A tyrosine sits right after a proline in a surface loop of the DUF1540 domain-containing protein from Lachnospiraceae, offering both a ring to lean on and a hydroxyl to hydrogen-bond with. This protein is our target, and the binder is a helical miniprotein of 83 residues.

Target sequence: MATLSCDAKNCMHNDAPYCCISHICVGGTKAMTEAETCCDNFKEKGSMAMNSACGQSRPNPMVDIECKACHCVYNENYHCRAEAVNICGPSASVCDETRCATFQAK

Starting binder: GISEEEFLKDMLENKEKYKKEKEKVKKEYESGEGSLALVLRLASLVFAFAFFKELEKGKNPERAENYLSQAYRFYESAERYAQ

All structures and effects here come from a structural model, so they are plausible predictions that no experiment has checked.

That tyrosine is the target's Y18. The binder's fourth helix runs past it and the neighboring S5 and P17, while its third helix covers the target's P59, P61 and M62 and the strand residues T3, A84 and V85. From the second helix, the binder's K22 and K26 form salt bridges with the target's E83. Each design alters the parent, meaning the best binder so far, and is compared with it.

## Design 1: two ends of the interface

L36→M/A43→G/Y81→P is predicted to impair binding. M36 still rests on the target's R58 and P59, but G43 gives up the contact with its P61, and P81 no longer reaches P59. The binder's V39, L40 and L42 also lose contacts along this loop. Glycine and proline both tend to weaken helices, which may contribute, though the blame cannot be divided.

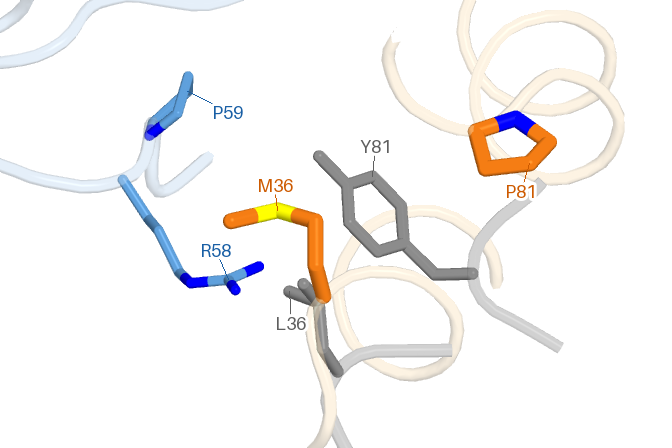
L36→M and Y81→P beside the target's R58 and P59, with old side chains in gray, new ones in orange and target residues in blue. Here and below, any dashes link polar atoms that lie close in one sampled model; the text follows the consensus of the predictions, so the two can differ.

## Design 2: along the third helix

With V39→F/A50→K/K57→R, predicted binding is severely impaired, and the model cannot place the binder with confidence. In the parent, V39 fits against the target's P61 and M62, while A50 and K57 only graze A84 and Q104. A phenyl ring might crowd the first spot, or a lysine the second.

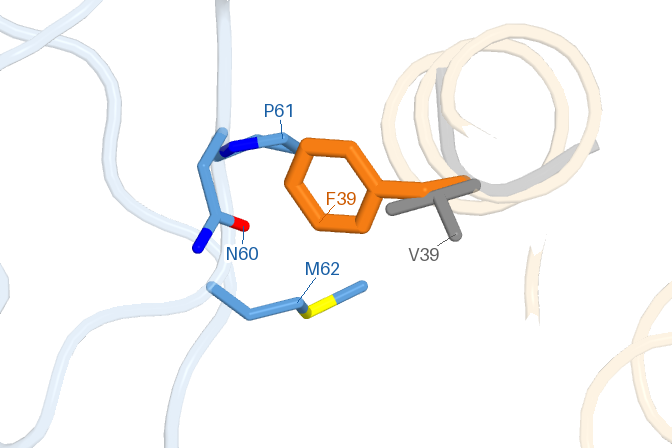
V39→F, laid onto the parent's pose, near the target's N60, P61 and M62.

## Design 3: positions 39, 42 and 77

V39→I/L42→P/S77→Y is predicted to impair binding greatly. No reliable complex emerges. The parent's V39 and L42 both touch the target's M62, and its S77 hydrogen-bonds to Y18. Proline in mid-helix is the natural suspect because it breaks backbone hydrogen bonding, but the bulky tyrosine could also interfere.

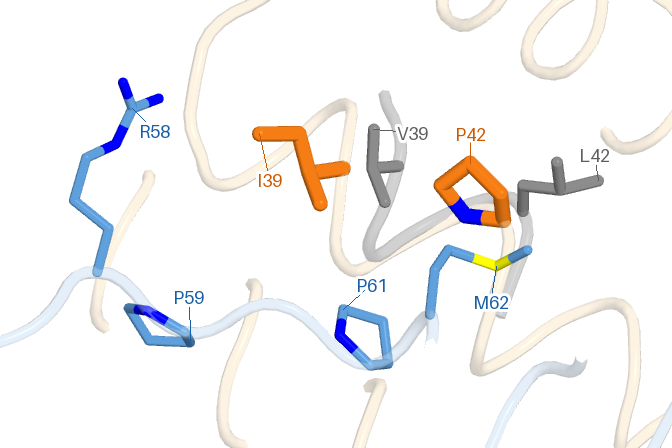
V39→I and L42→P by the target's P59, P61 and M62.

## Design 4: facing a serine

Q70→E leaves predicted binding about the same. Glutamate has nearly the shape of glutamine, keeps the contact with the target's S5 and adds a hydrogen bond to it. The cost of stripping water from a charged group may offset that bond. The parent keeps Q70.

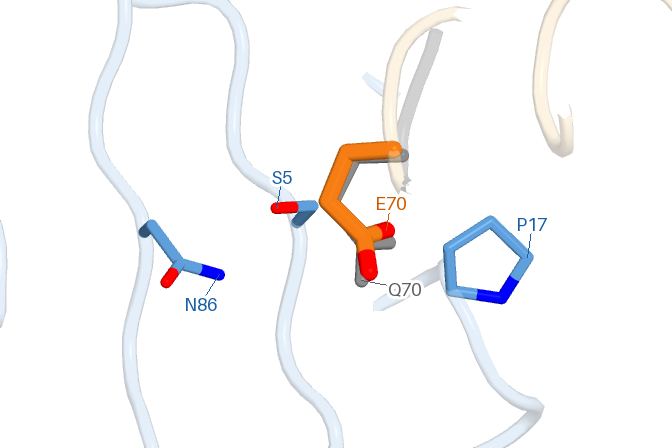
Q70→E among the target's S5, P17 and N86.

## Design 5: three hydrophobic side chains

The model predicts that L36→K/L40→A/F74→A sharply impairs binding, and it finds no convincing pose. In the parent, L36 lies on the target's R58 and P59, L40 on Y18 and P61, and F74 on S5, P17, Y18 and P61. The two alanines remove much of this nonpolar cover, while the lysine puts a positive charge where it could meet R58. Any of these could matter.

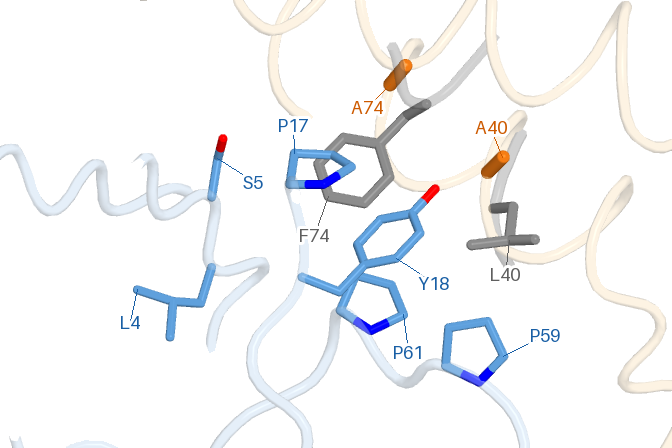
F74→A and L40→A with the target's S5, P17, Y18 and P61.

## Design 6: position 74

F74→R alone is predicted to impair binding drastically, again leaving the binder's placement uncertain. The parent's phenyl ring sits among the target's tyrosine and two prolines, whose rings make good partners for an aromatic face. Arginine is also large, so size is apparently not enough: this spot seems to need a nonpolar surface.

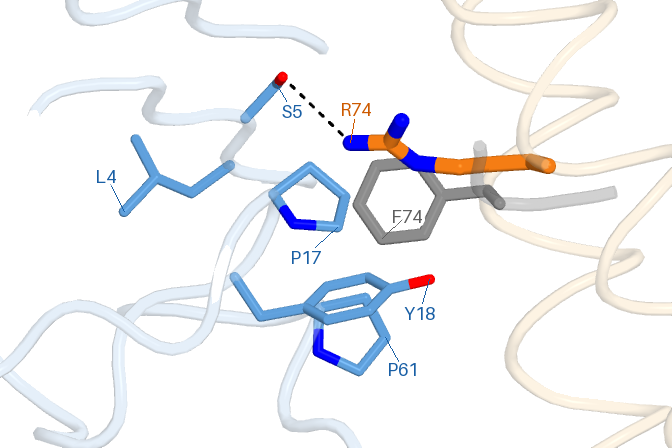
F74→R surrounded by the target's S5, P17, Y18 and P61.

## Design 7: position 73

R73→L is predicted to make little difference to binding. Leucine loses the arginine's contact with the target's P17. Elsewhere, the salt bridge from K26 to the target's E83 and the contact of L36 with its R58 disappear. These interactions seem dispensable in this setting, and R73 stays.

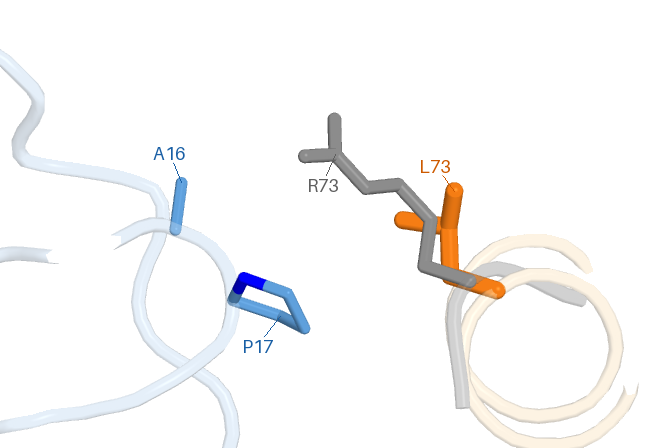
R73→L next to the target's A16 and P17.

## Design 8: one substitution in each of three helices

K22→Y/V46→I/S77→D is predicted to improve binding greatly. Y22 trades a salt bridge with the target's E83 for a hydrogen bond. I46 touches the same T3, E83 and A84 as valine, D77 keeps the hydrogen bond to Y18, and the binder's F47 loses its contact with the target's L4.

The partners hardly change, so contacts alone don't explain the gain. Isoleucine may fill its space better, and aspartate may accept a stronger bond from the tyrosine hydroxyl, but neither is tested separately. All three substitutions enter the new parent.

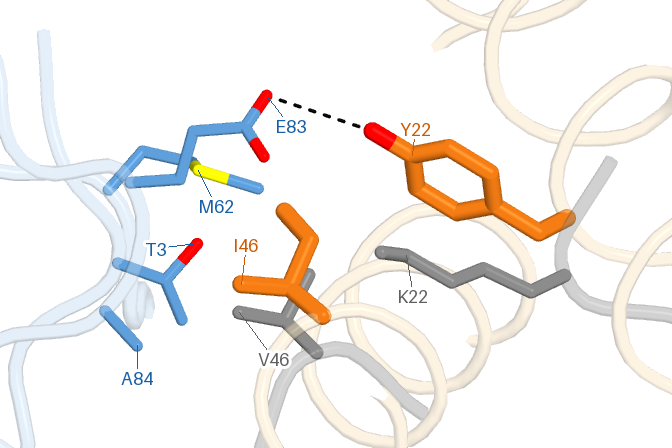
V46→I and K22→Y near the target's T3, E83 and A84.

## Design 9: positions 15, 31 and 46

For K15→R/S31→A/I46→T, the prediction is strongly impaired binding, with no dependable pose. Neither K15 nor S31 has a steady contact with the target in the parent. That points toward I46, which presses on the target's T3, E83 and A84, although this design cannot exclude indirect effects from the other two.

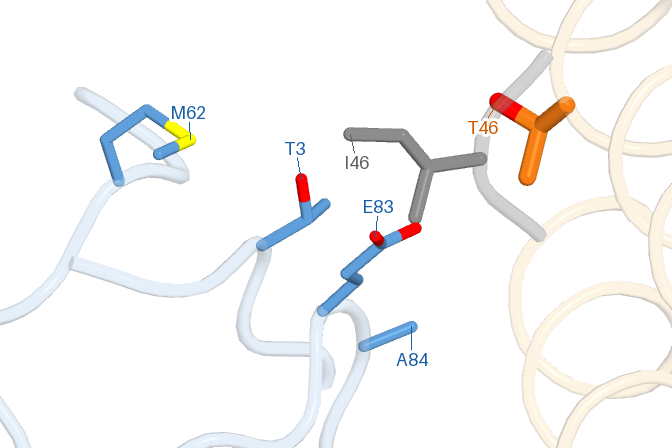
I46→T with the target's T3, E83 and A84.

## Design 10: positions 31, 39 and 61

S31→N/V39→E/P61→S is predicted to impair binding. The binder's positions 31 and 61 make no lasting contact before or after. The visible change is at 39, where valine sits snugly on the target's P61 and M62 and glutamate only brushes them. A carboxylate is probably a poor match for those nonpolar residues, though losing the binder's own proline could affect its shape.

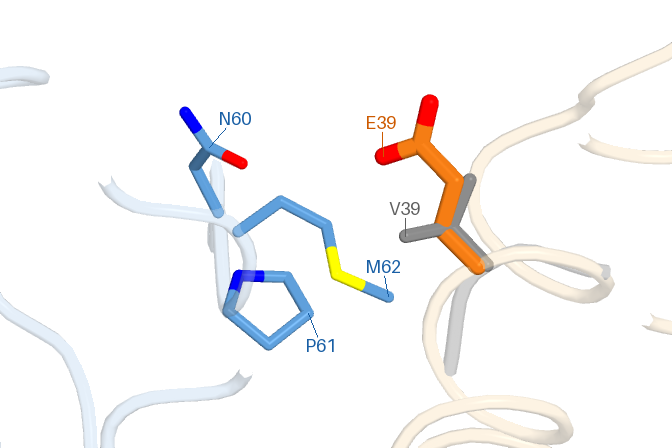
V39→E beside the target's N60, P61 and M62.

## Design 11: position 46

By itself, I46→T is predicted to impair binding severely. The model again fails to settle on a complex, so this substitution is enough to reproduce the outcome of design 9. Threonine resembles the original valine with a hydroxyl replacing one methyl. It plausibly gives up nonpolar packing against the target's T3, E83 and A84 while being too short to find a good polar partner.

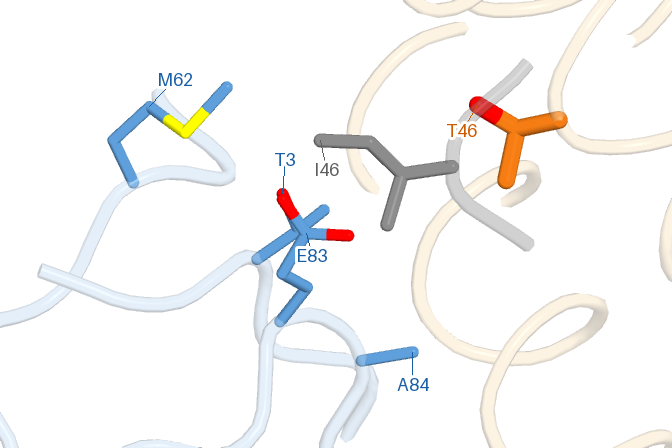
I46→T, laid onto the parent's pose, by the target's T3, M62, E83 and A84.

## Design 12: position 66

Binding is predicted to be impaired by N66→Y. Where asparagine scarcely meets the target's N86, tyrosine lies against both S5 and N86 and hydrogen-bonds to each. However, the binder's R63 loses its bond to the backbone of F103, Y67 its bond to T102, and F74 its contact with S5. The ring seems to win its contacts by displacing more useful ones.

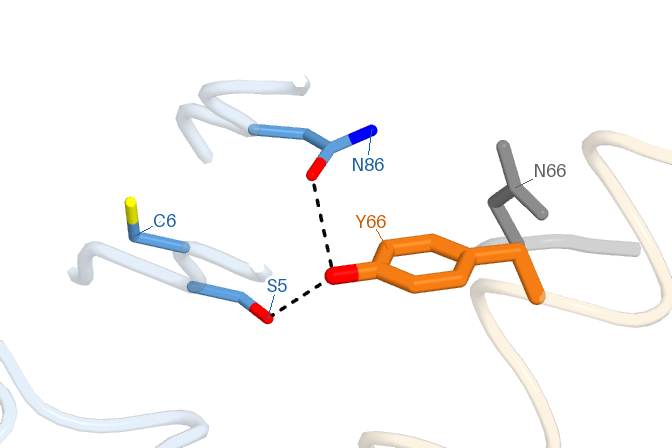
N66→Y near the target's S5, C6 and N86.

## Design 13: two leucines and an arginine

L36→F/L42→F/R63→Q is predicted to impair binding. Both phenylalanines keep the leucines' partners. Q63 still bonds to the backbone of the target's A101, but lacks arginine's salt bridge with E34 and its bond to F103. The binder's Y29 gains a contact with M62, while K26 lets go of E83 and Y81 of P59. Losing arginine's charge and multiple donors is one likely cost, but the added rings may share responsibility.

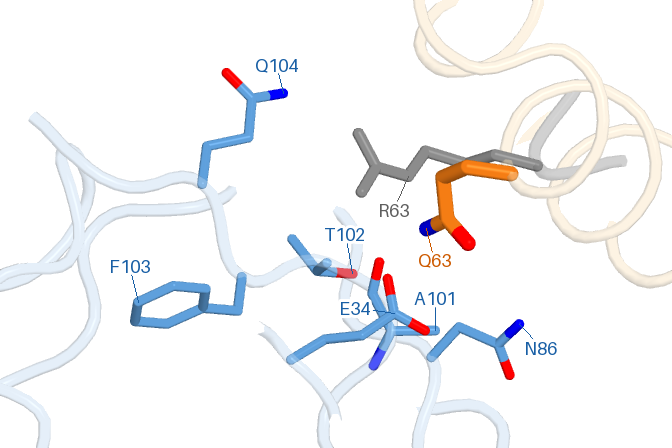
R63→Q with the target's E34, A101 and F103.

## Design 14: along the fourth helix

Y67→M/R73→H/Y81→K brings a large predicted impairment of binding. M67 loses the tyrosine's contact with the target's N86 and its hydrogen bond to T102, and K81 leaves P59. H73 still touches P17 but drops the bond this parent's arginine makes to the backbone of A16. The helix thus loses holds at both ends and in the middle, and their separate costs are unknown.

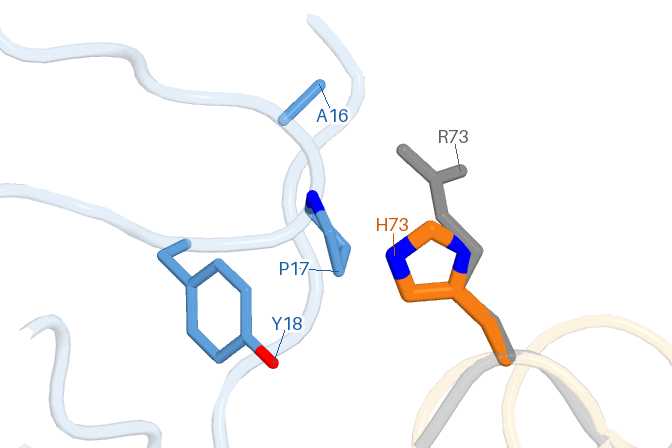
R73→H alongside the target's A16, P17 and Y18.

## Design 15: a charge at position 46

I46→R is predicted to improve binding. Arginine gives up the contact with the target's A84 but still lies against E83, and it hydrogen-bonds to T3 and the backbone of M1. The binder's A43 also gains a contact with T3. Unlike threonine, arginine has a long carbon stem that can pack while carrying its polar tip out to partners, which may explain the difference. This design becomes the parent.

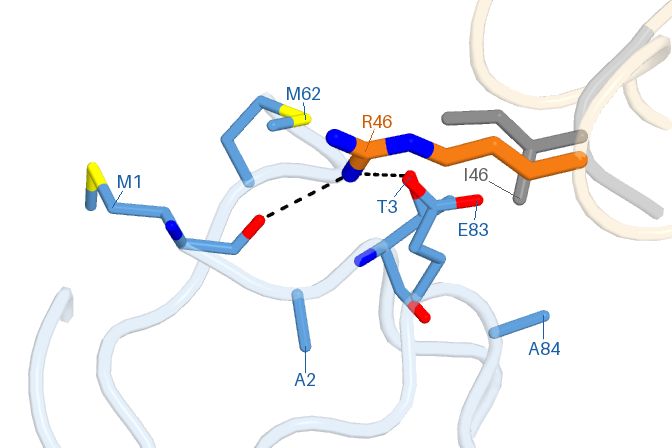
I46→R among the target's M1, T3 and E83.

## Design 16: positions 25, 36 and 46

The model expects V25→I/L36→E/R46→F to impair binding heavily. F46 touches the target's T3, M62 and E83, but cannot make arginine's hydrogen bonds. E36 leaves the target's P59 for R58 without forming a salt bridge, and position 25 stays clear of the target. Either interface change could account for the decline.

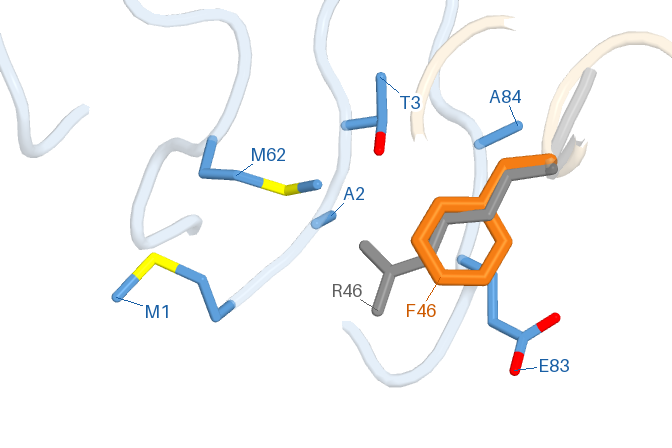
R46→F near the target's M1, T3, M62 and E83.

## Design 17: a charge at position 73

R73→E is predicted to impair binding dramatically, with no trustworthy pose remaining. The parent's arginine rests on the target's P17 and bonds to the backbone of A16. Leucine was tolerated here in an earlier parent, so the trouble may be the negative charge more than the missing arginine. Glutamate could repel the backbone carbonyl, or the binder's own D77 one helical turn away.

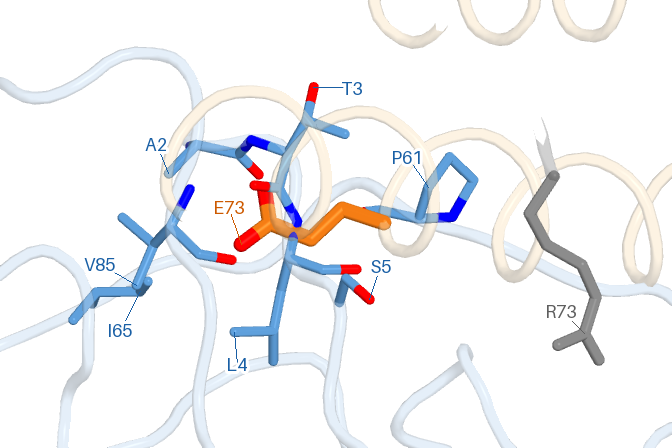
R73→E, laid onto the parent's pose, with target residues including T3, S5 and P61.

## What the target wants

The best binder is design 15, which carries K22→Y/V46→R/S77→D relative to the start. It is predicted to bind far better than the starting design, with a confidently modelled interface.

Final binder: GISEEEFLKDMLENKEKYKKEYEKVKKEYESGEGSLALVLRLASLRFAFAFFKELEKGKNPERAENYLSQAYRFYEDAERYAQ

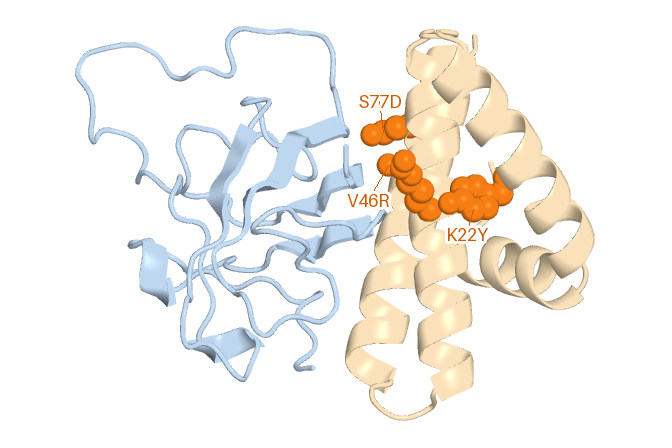
The final complex, with the target in pale blue, the binder in pale orange and the side chains that differ from the start as orange spheres.

The predictions favor a nonpolar center. The binder's F74 sits among the target's P17, Y18 and P61, with L36, V39, L40, A43 and Y81 covering the adjoining loop surface and F47 lying on the strands. At binder position 46, arginine is preferred, apparently because it both packs and reaches the target's M1 and T3.

Around that center, the favored design places hydrogen-bonding and charged side chains: Y22 and K26 at the target's E83, D77 at Y18, Y67 at T102, and R63 at E34 and the backbone of A101 and F103. Position 70 accepts glutamine or glutamate.

Single substitutions argue against threonine at 46, arginine at 74, glutamate at 73 and tyrosine at 66. Combined ones suggest, less firmly, avoiding helix-breaking residues and charges on the patch around the target's P61 and M62. An extra contact is worth having only if the existing interface can accommodate it.